Recognition of a bacterial acylphosphatase by a nanobody

The site on this bacterial acylphosphatase posed a problem of mixed chemistry. Two helical leucines offered a little nonpolar surface amid many charged and polar groups. A binder covering such a surface must displace water and compensate the groups that lose it.

Target sequence: MEARAEIIVNGLVQGVGFRYFVYREAQSLGLNGFVKNLYTGEVLTVVEGDKALIEELIKKIKIGPMHASVKNCFVNWQETKNEFDDFNIR

Starting nanobody (VHH) sequence: QLQLVESGGGLVQAGGSLRLSCTASGSTGNMGWFRQGPGKEREFVAYIPPSGDNLYYADSVKGRFTISRDNAKNTLYLQMNSLKSEDTAVYYCAAKDVIRPGRLVWGKGTRVTVSS

Numbering is sequential along each chain and follows no antibody convention. All structures and binding outcomes here were predicted by computation, and none came from an assay. Each trial was made on the best design so far, called the reference, and its substitutions were discarded unless stated otherwise.

Trial 1. Binder proline 49 was changed to serine and asparagine 54 to proline. Both had rested against target Ser28, and Asn54 had hydrogen-bonded to it and to Glu25. The variant was predicted to bind far less strongly than the reference, the starting design. No reliable binding arrangement emerged. Proline cannot donate hydrogen bonds, which may have mattered at position 54.

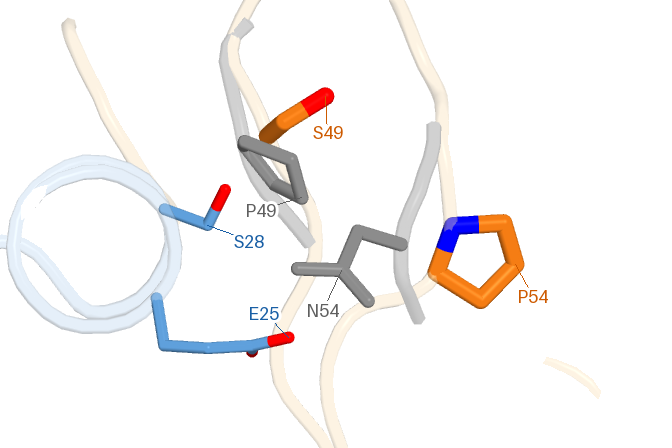
Asparagine 54 to proline and proline 49 to serine, overlaid on the reference pose, with old side chains gray, new ones orange, and target Glu25 and Ser28 blue. In every panel, a dashed line is a polar contact in that particular model; the discussion ignores those that don't recur across predictions.

Trial 2. Asparagine 30 was changed to tyrosine and leucine 104 to glutamine. Asn30 had hydrogen-bonded to the backbone of target Gln27, and Leu104 had lain against target Asp50. In the prediction, the binder bearing both greatly underperformed the reference. It could not be placed with confidence, so crowding by the tyrosine ring was only a possible cause.

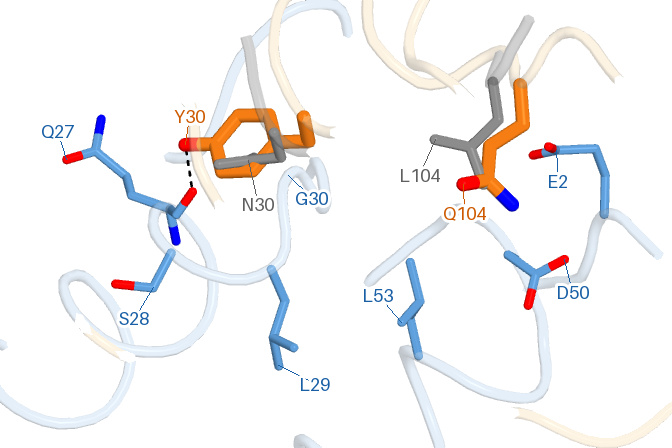
Asparagine 30 to tyrosine and leucine 104 to glutamine, with target Gln27, Gly30 and Asp50.

Trial 3. Proline 49 was changed to serine and tyrosine 56 to arginine. Both had touched target Ser28, while Tyr56 had also covered Leu29 and Lys60 and hydrogen-bonded to Glu25. The exchange was predicted to leave a much weaker binder. Its position on the target was uncertain. Arginine may have been unsuitable because it replaced an aromatic face with positive charge near target Lys60.

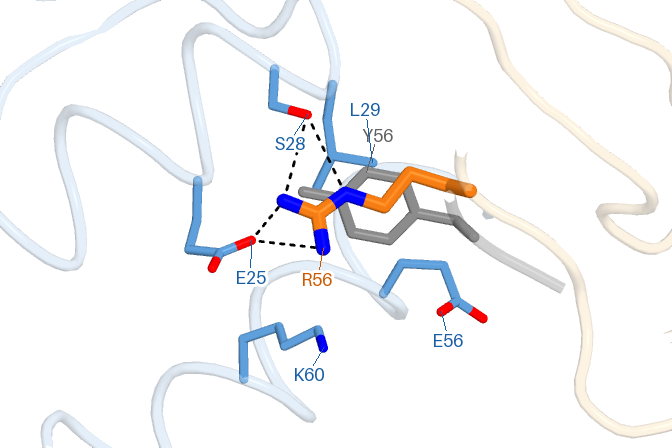
Tyrosine 56 to arginine, with target Glu25, Leu29 and Lys60.

Trial 4. Asparagine 30 was changed to serine and leucine 104 to asparagine, altering the partners of the target's Gln27 backbone and Asp50. Relative to the reference, the pair seemed in the model to strongly disfavor complex formation. No dependable geometry showed why, although the smaller side chains may have covered too little surface.

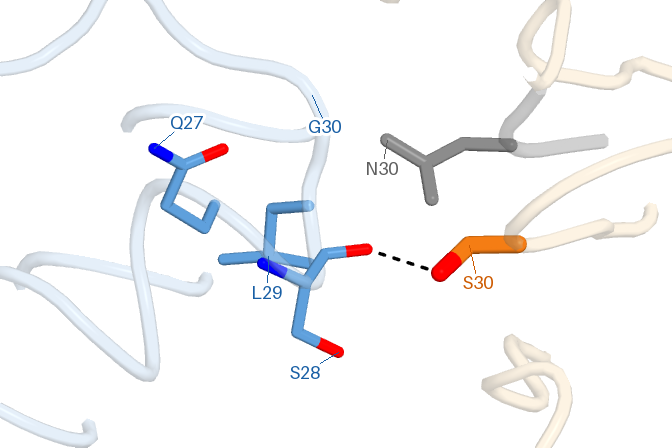
Asparagine 30 to serine, with target Gln27 through Gly30.

Trial 5. Asparagine 54 was changed to arginine and glycine 102 to asparagine. Asn54 had hydrogen-bonded to target Glu25 and Ser28, whereas Gly102 had made no lasting contact. The predicted interaction was strengthened, and the variant became the reference. Arg54 formed a salt bridge with Glu25 and still lay against Ser28, though near the like charge of target Lys60. Asn102 only grazed the target, but binder Lys96 and the Pro101 backbone gained hydrogen bonds to target Asn32, while binder Arg103 loosened from target Glu2. The ion pair, the new bonds, or both could explain the gain.

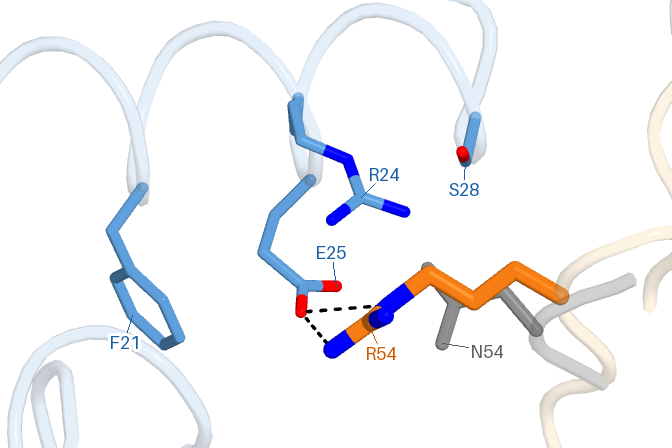
Asparagine 54 to arginine, with target Arg24, Glu25 and Ser28.

Trial 6. Asparagine 30 was changed to histidine, tyrosine 56 to isoleucine and arginine 103 to asparagine. Asn30 had bonded to the target backbone at Gln27 and Ser28, Tyr56 had reached from Glu25 to Lys60, and Arg103 had brushed Glu2 and Asn82. In predicted binding, the advantage went to the reference by a wide margin. No credible complex resulted. Loss of the tyrosine's ring and hydroxyl was one plausible cause.

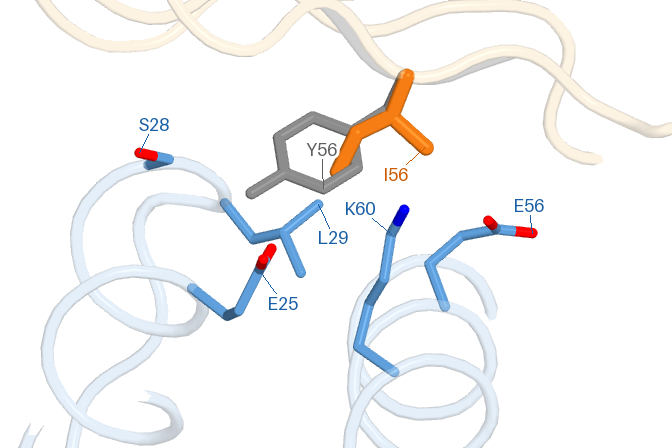
Tyrosine 56 to isoleucine, overlaid on the reference pose, with target Glu25, Leu29 and Lys60.

Trial 7. Asparagine 30 was changed to proline and proline 49 to serine. Asn30 had touched target Gly30 besides bonding to the nearby backbone, and Pro49 had met target Ser28. The variant was predicted to bind far more strongly and became the reference. Pro30 lay against target Ser28, Leu29 and Gly30, Ser49 kept the Ser28 contact, and binder Arg54 was no longer close to target Lys60. A compact, rigid ring probably suited this stretch better than hydrogen bonding did, though neither substitution was tested alone. Ser49 had also been present in trials 1 and 3, which cast suspicion on its companions there.

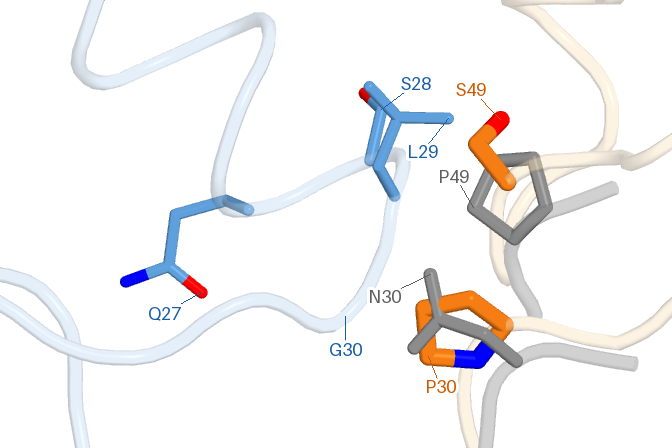
Asparagine 30 to proline and proline 49 to serine, with target Gln27 through Gly30.

Trial 8. Proline 30 was changed to glutamate and proline 101 to alanine. Pro30 had covered target Ser28 through Gly30, while Pro101 had touched target Asp85 and bonded through its backbone to Asn32. This binder was computed to perform far below the reference. Its placement was unresolved. Both substitutions relaxed backbone constraints, perhaps raising the cost of ordering the loops.

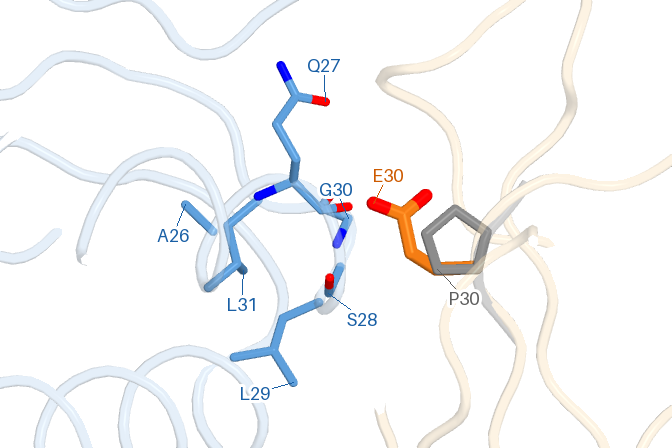
Proline 30 to glutamate, overlaid on the reference pose, with target Ser28 through Gly30.

Trial 9. Arginine 54 was changed to tyrosine and arginine 103 to leucine. Arg54 had paired with target Glu25, close to Arg24 and Ser28, and Arg103 had skimmed target Glu2. The substitutions left a far weaker predicted binder. No trustworthy contacts were obtained, but a neutral tyrosine could not keep the salt bridge, a likely penalty.

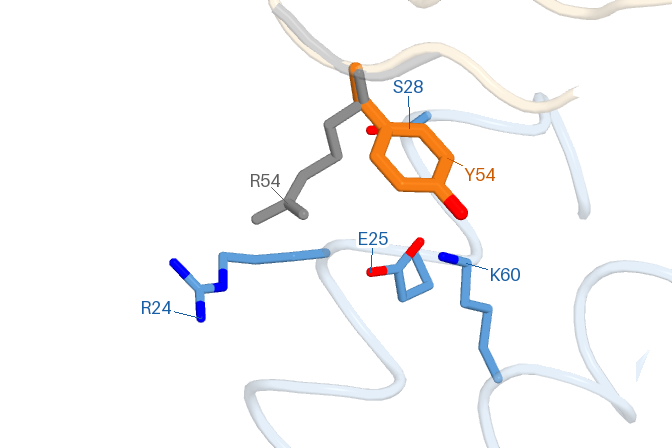
Arginine 54 to tyrosine, overlaid on the reference pose, with target Arg24, Glu25 and Ser28.

Trial 10. Tyrosine 47 was changed to aspartate and serine 49 to tyrosine. Tyr47 had covered target Leu29 and Leu53, and Ser49 had adjoined Ser28. Modelled complex formation appeared heavily disfavored relative to the reference. The variant found no convincing orientation. A carboxylate beside leucines would be costly to desolvate, and position 49 may have lacked room for tyrosine.

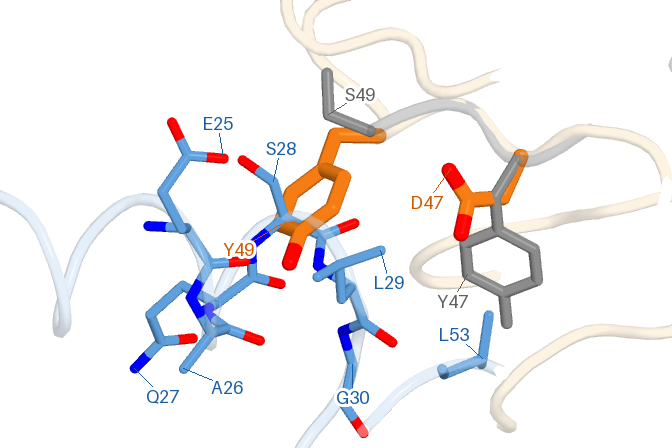
Tyrosine 47 to aspartate and serine 49 to tyrosine, overlaid on the reference pose, with target Ser28, Leu29 and Leu53.

Trial 11. Proline 30 was changed to phenylalanine and tyrosine 47 to valine. Both had touched target Leu29, with Pro30 also on Ser28 and Gly30, and Tyr47 on Leu53. The computed interaction was greatly weakened. Phe30 reached Leu53 but left Ser28, Val47 retained only Leu53, and binder Leu104 lost target Asp50. Moving the aromatic bulk apparently disturbed the fit, despite a new hydrogen bond from binder Arg54 to Ser28.

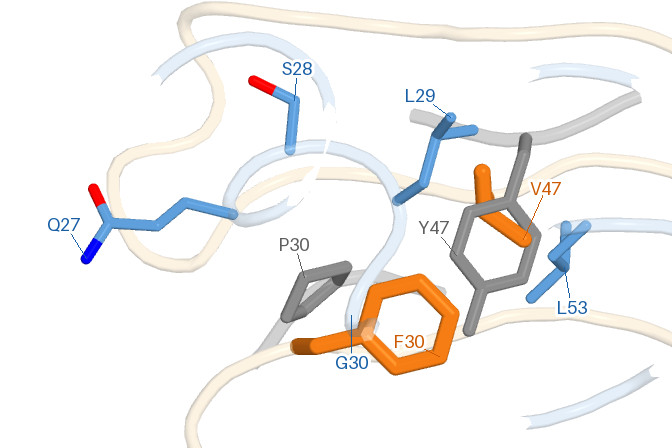
Proline 30 to phenylalanine and tyrosine 47 to valine, with target Ser28, Leu29 and Leu53.

Trial 12. Lysine 96 was changed to arginine, asparagine 102 to glycine and arginine 103 to lysine. Lys96 had hydrogen-bonded to target Asn32 and the Gly30 backbone, while the others had made glancing contacts. The advantage in predicted binding lay with the reference. Arg96 reproduced the lysine's contacts and Lys103 settled against target Glu2, but binder Pro101 lost its bond to Asn32. Glycine may have made that loop too flexible.

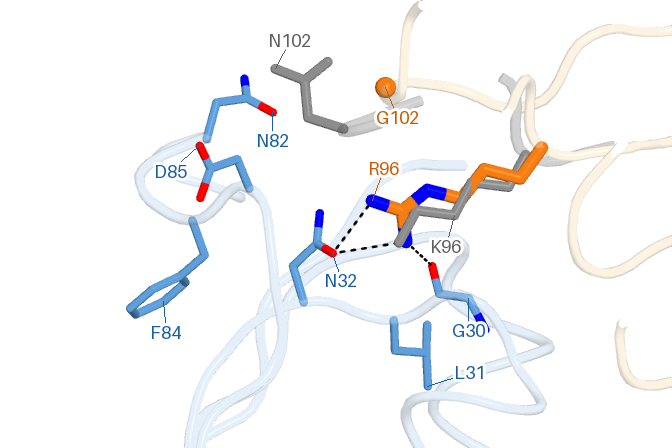
Lysine 96 to arginine and asparagine 102 to glycine, with target Gly30, Asn32 and Asn82.

Trial 13. Proline 30 was changed to leucine and proline 101 to asparagine. The former had met target Ser28 through Gly30, and the latter Asn32 and Asp85. The variant was predicted to bind much less strongly than the reference. Its interface could not be defined, but the result suggested that nonpolar character at position 30 might not replace proline's shape.

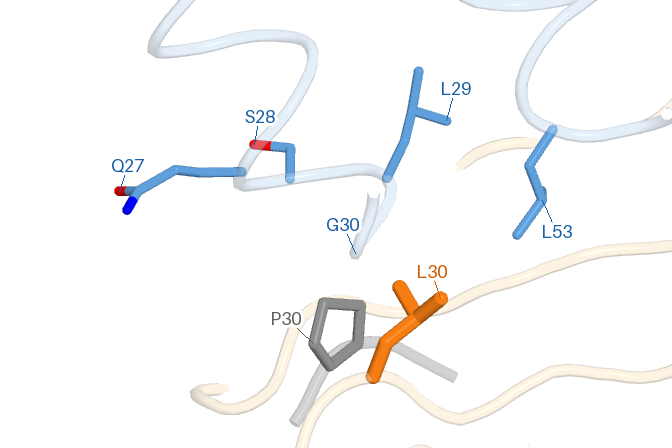
Proline 30 to leucine, with target Ser28, Leu29 and Gly30.

Trial 14. Serine 49 was changed to tyrosine and proline 101 to arginine. Ser49 had contacted target Ser28, and Pro101 target Asn32 and Asp85. The resulting binder fell far short of the reference in the calculation. No secure arrangement appeared, although arginine could in principle pair with Asp85. Bulk at 49 or lost rigidity at 101 may have outweighed that attraction.

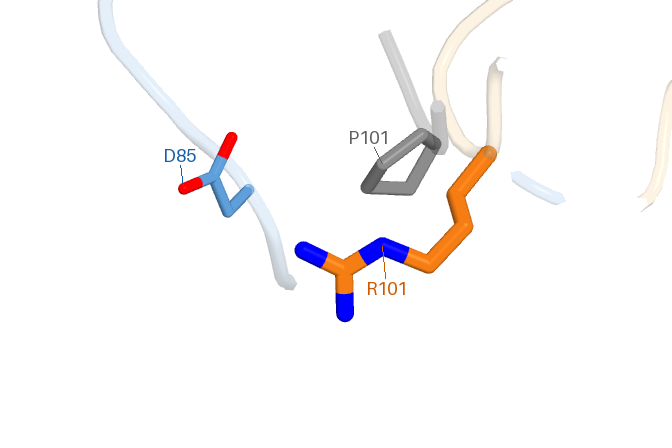
Proline 101 to arginine, with target Asp85.

Trial 15. Tyrosine 56 was changed to leucine and asparagine 102 to valine. Tyr56 had engaged target Glu25, Ser28, Leu29 and Lys60, while Asn102 had brushed Glu2, Asn32, Asn82 and Phe84. The exchange was predicted to yield a much weaker binder. Val102 met Asn82 and Asp85 and made a backbone hydrogen bond to Asn32, but Leu56 scarcely reached Leu29, and binder Ser49 and Leu104 lost their contacts. The gains probably could not repay removal of the tyrosine.

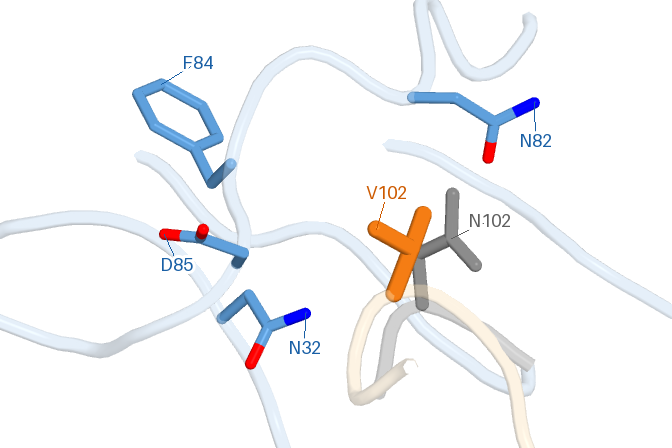
Asparagine 102 to valine, with target Asn32, Asn82 and Asp85.

Trial 16. Tyrosine 47 was changed to valine and tyrosine 56 to serine. The rings had shared target Leu29, with Tyr47 extending to Leu53 and Tyr56 to Glu25, Ser28 and Lys60. Relative to the reference, these substitutions seemed to sharply disfavor the modelled complex. Val47 touched only Leu29, Ser56 merely hydrogen-bonded to Lys60, and binder Leu104 left target Asp50. Short side chains presumably could not span the helical surface.

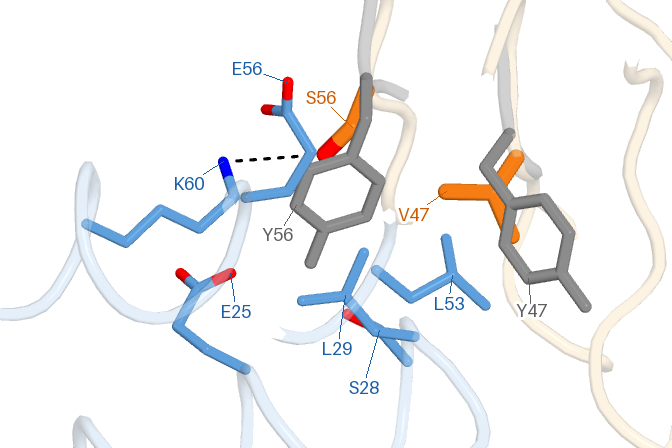
Tyrosine 56 to serine and tyrosine 47 to valine, with target Leu29, Leu53 and Lys60.

Trial 17. Proline 30 was changed to isoleucine, tyrosine 56 to glutamine and lysine 96 to glutamine. Pro30 and Tyr56 had shared target Ser28 and Leu29, and Lys96 had bonded to target Gly30 and Asn32. The predicted interaction was severely weakened. With no reliable complex to inspect, the loss could not be apportioned.

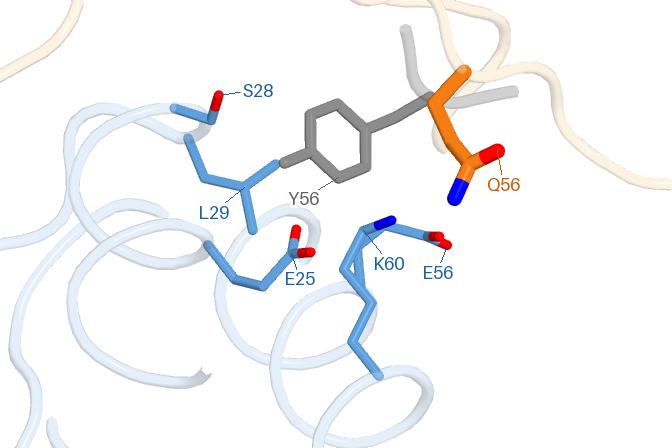
Tyrosine 56 to glutamine, with target Glu25, Leu29 and Lys60.

Trial 18. Binder glycine 29 was changed to leucine, leucine 55 to threonine and arginine 103 to glycine. The first two had lacked persistent contacts, and Arg103 had grazed target Glu2. The advantage in predicted binding went to the variant, which became the reference. The new residues touched the target no more than the old. However, binder Asn102 now rested on Glu2 and hydrogen-bonded to target Asn32, and binder Asp59 regained a salt bridge with target Lys59 seen in the starting design. The effect was probably indirect, perhaps through glycine letting its neighbor settle.

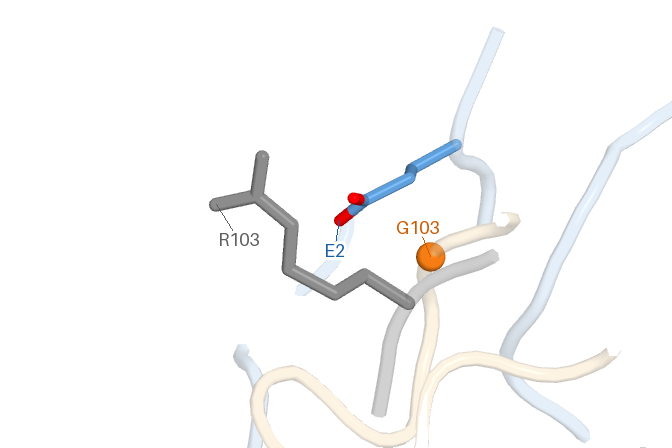
Arginine 103 to glycine, with target Glu2.

The design from trial 18 was the best overall and was predicted, with a confidently modelled interface, to bind far better than the start. It carried Leu29, Pro30, Ser49, Arg54, Thr55, Asn102 and Gly103.

Final sequence: QLQLVESGGGLVQAGGSLRLSCTASGSTLPMGWFRQGPGKEREFVAYISPSGDRTYYADSVKGRFTISRDNAKNTLYLQMNSLKSEDTAVYYCAAKDVIRPNGLVWGKGTRVTVSS

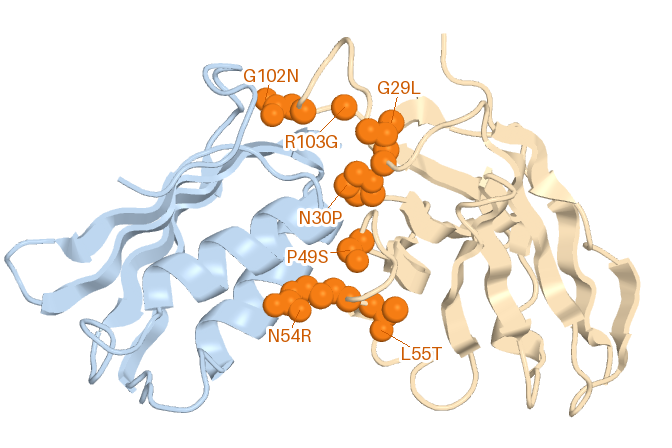
The final complex, with the target pale blue, the binder pale orange and the substituted side chains as orange spheres.

The predictions favored a binder that covered the target's nonpolar patch with rings: Tyr47 over Leu29 and Leu53, Tyr56 over Leu29 with a hydrogen bond to Glu25, and compact Pro30 along Ser28 through Gly30. Binder Phe44 and Leu104 extended this cover toward target Ala52 and Asp50. Around it, they favored a small residue at binder position 49, arginine at 54 facing target Glu25, and hydrogen bonds to target Asn32 from Lys96, Asn102 and the Pro101 backbone. Binder Asp53, Asp59 and Arg100 added salt bridges to target Arg24, Lys59 and Glu2, respectively.

The predictions disfavored variants that replaced either tyrosine with a nonaromatic residue, gave up Pro30 or Pro101, put tyrosine at 49, put proline or tyrosine at 54, or made 104 polar. Because substitutions always came in groups, each of these preferences remained an inference.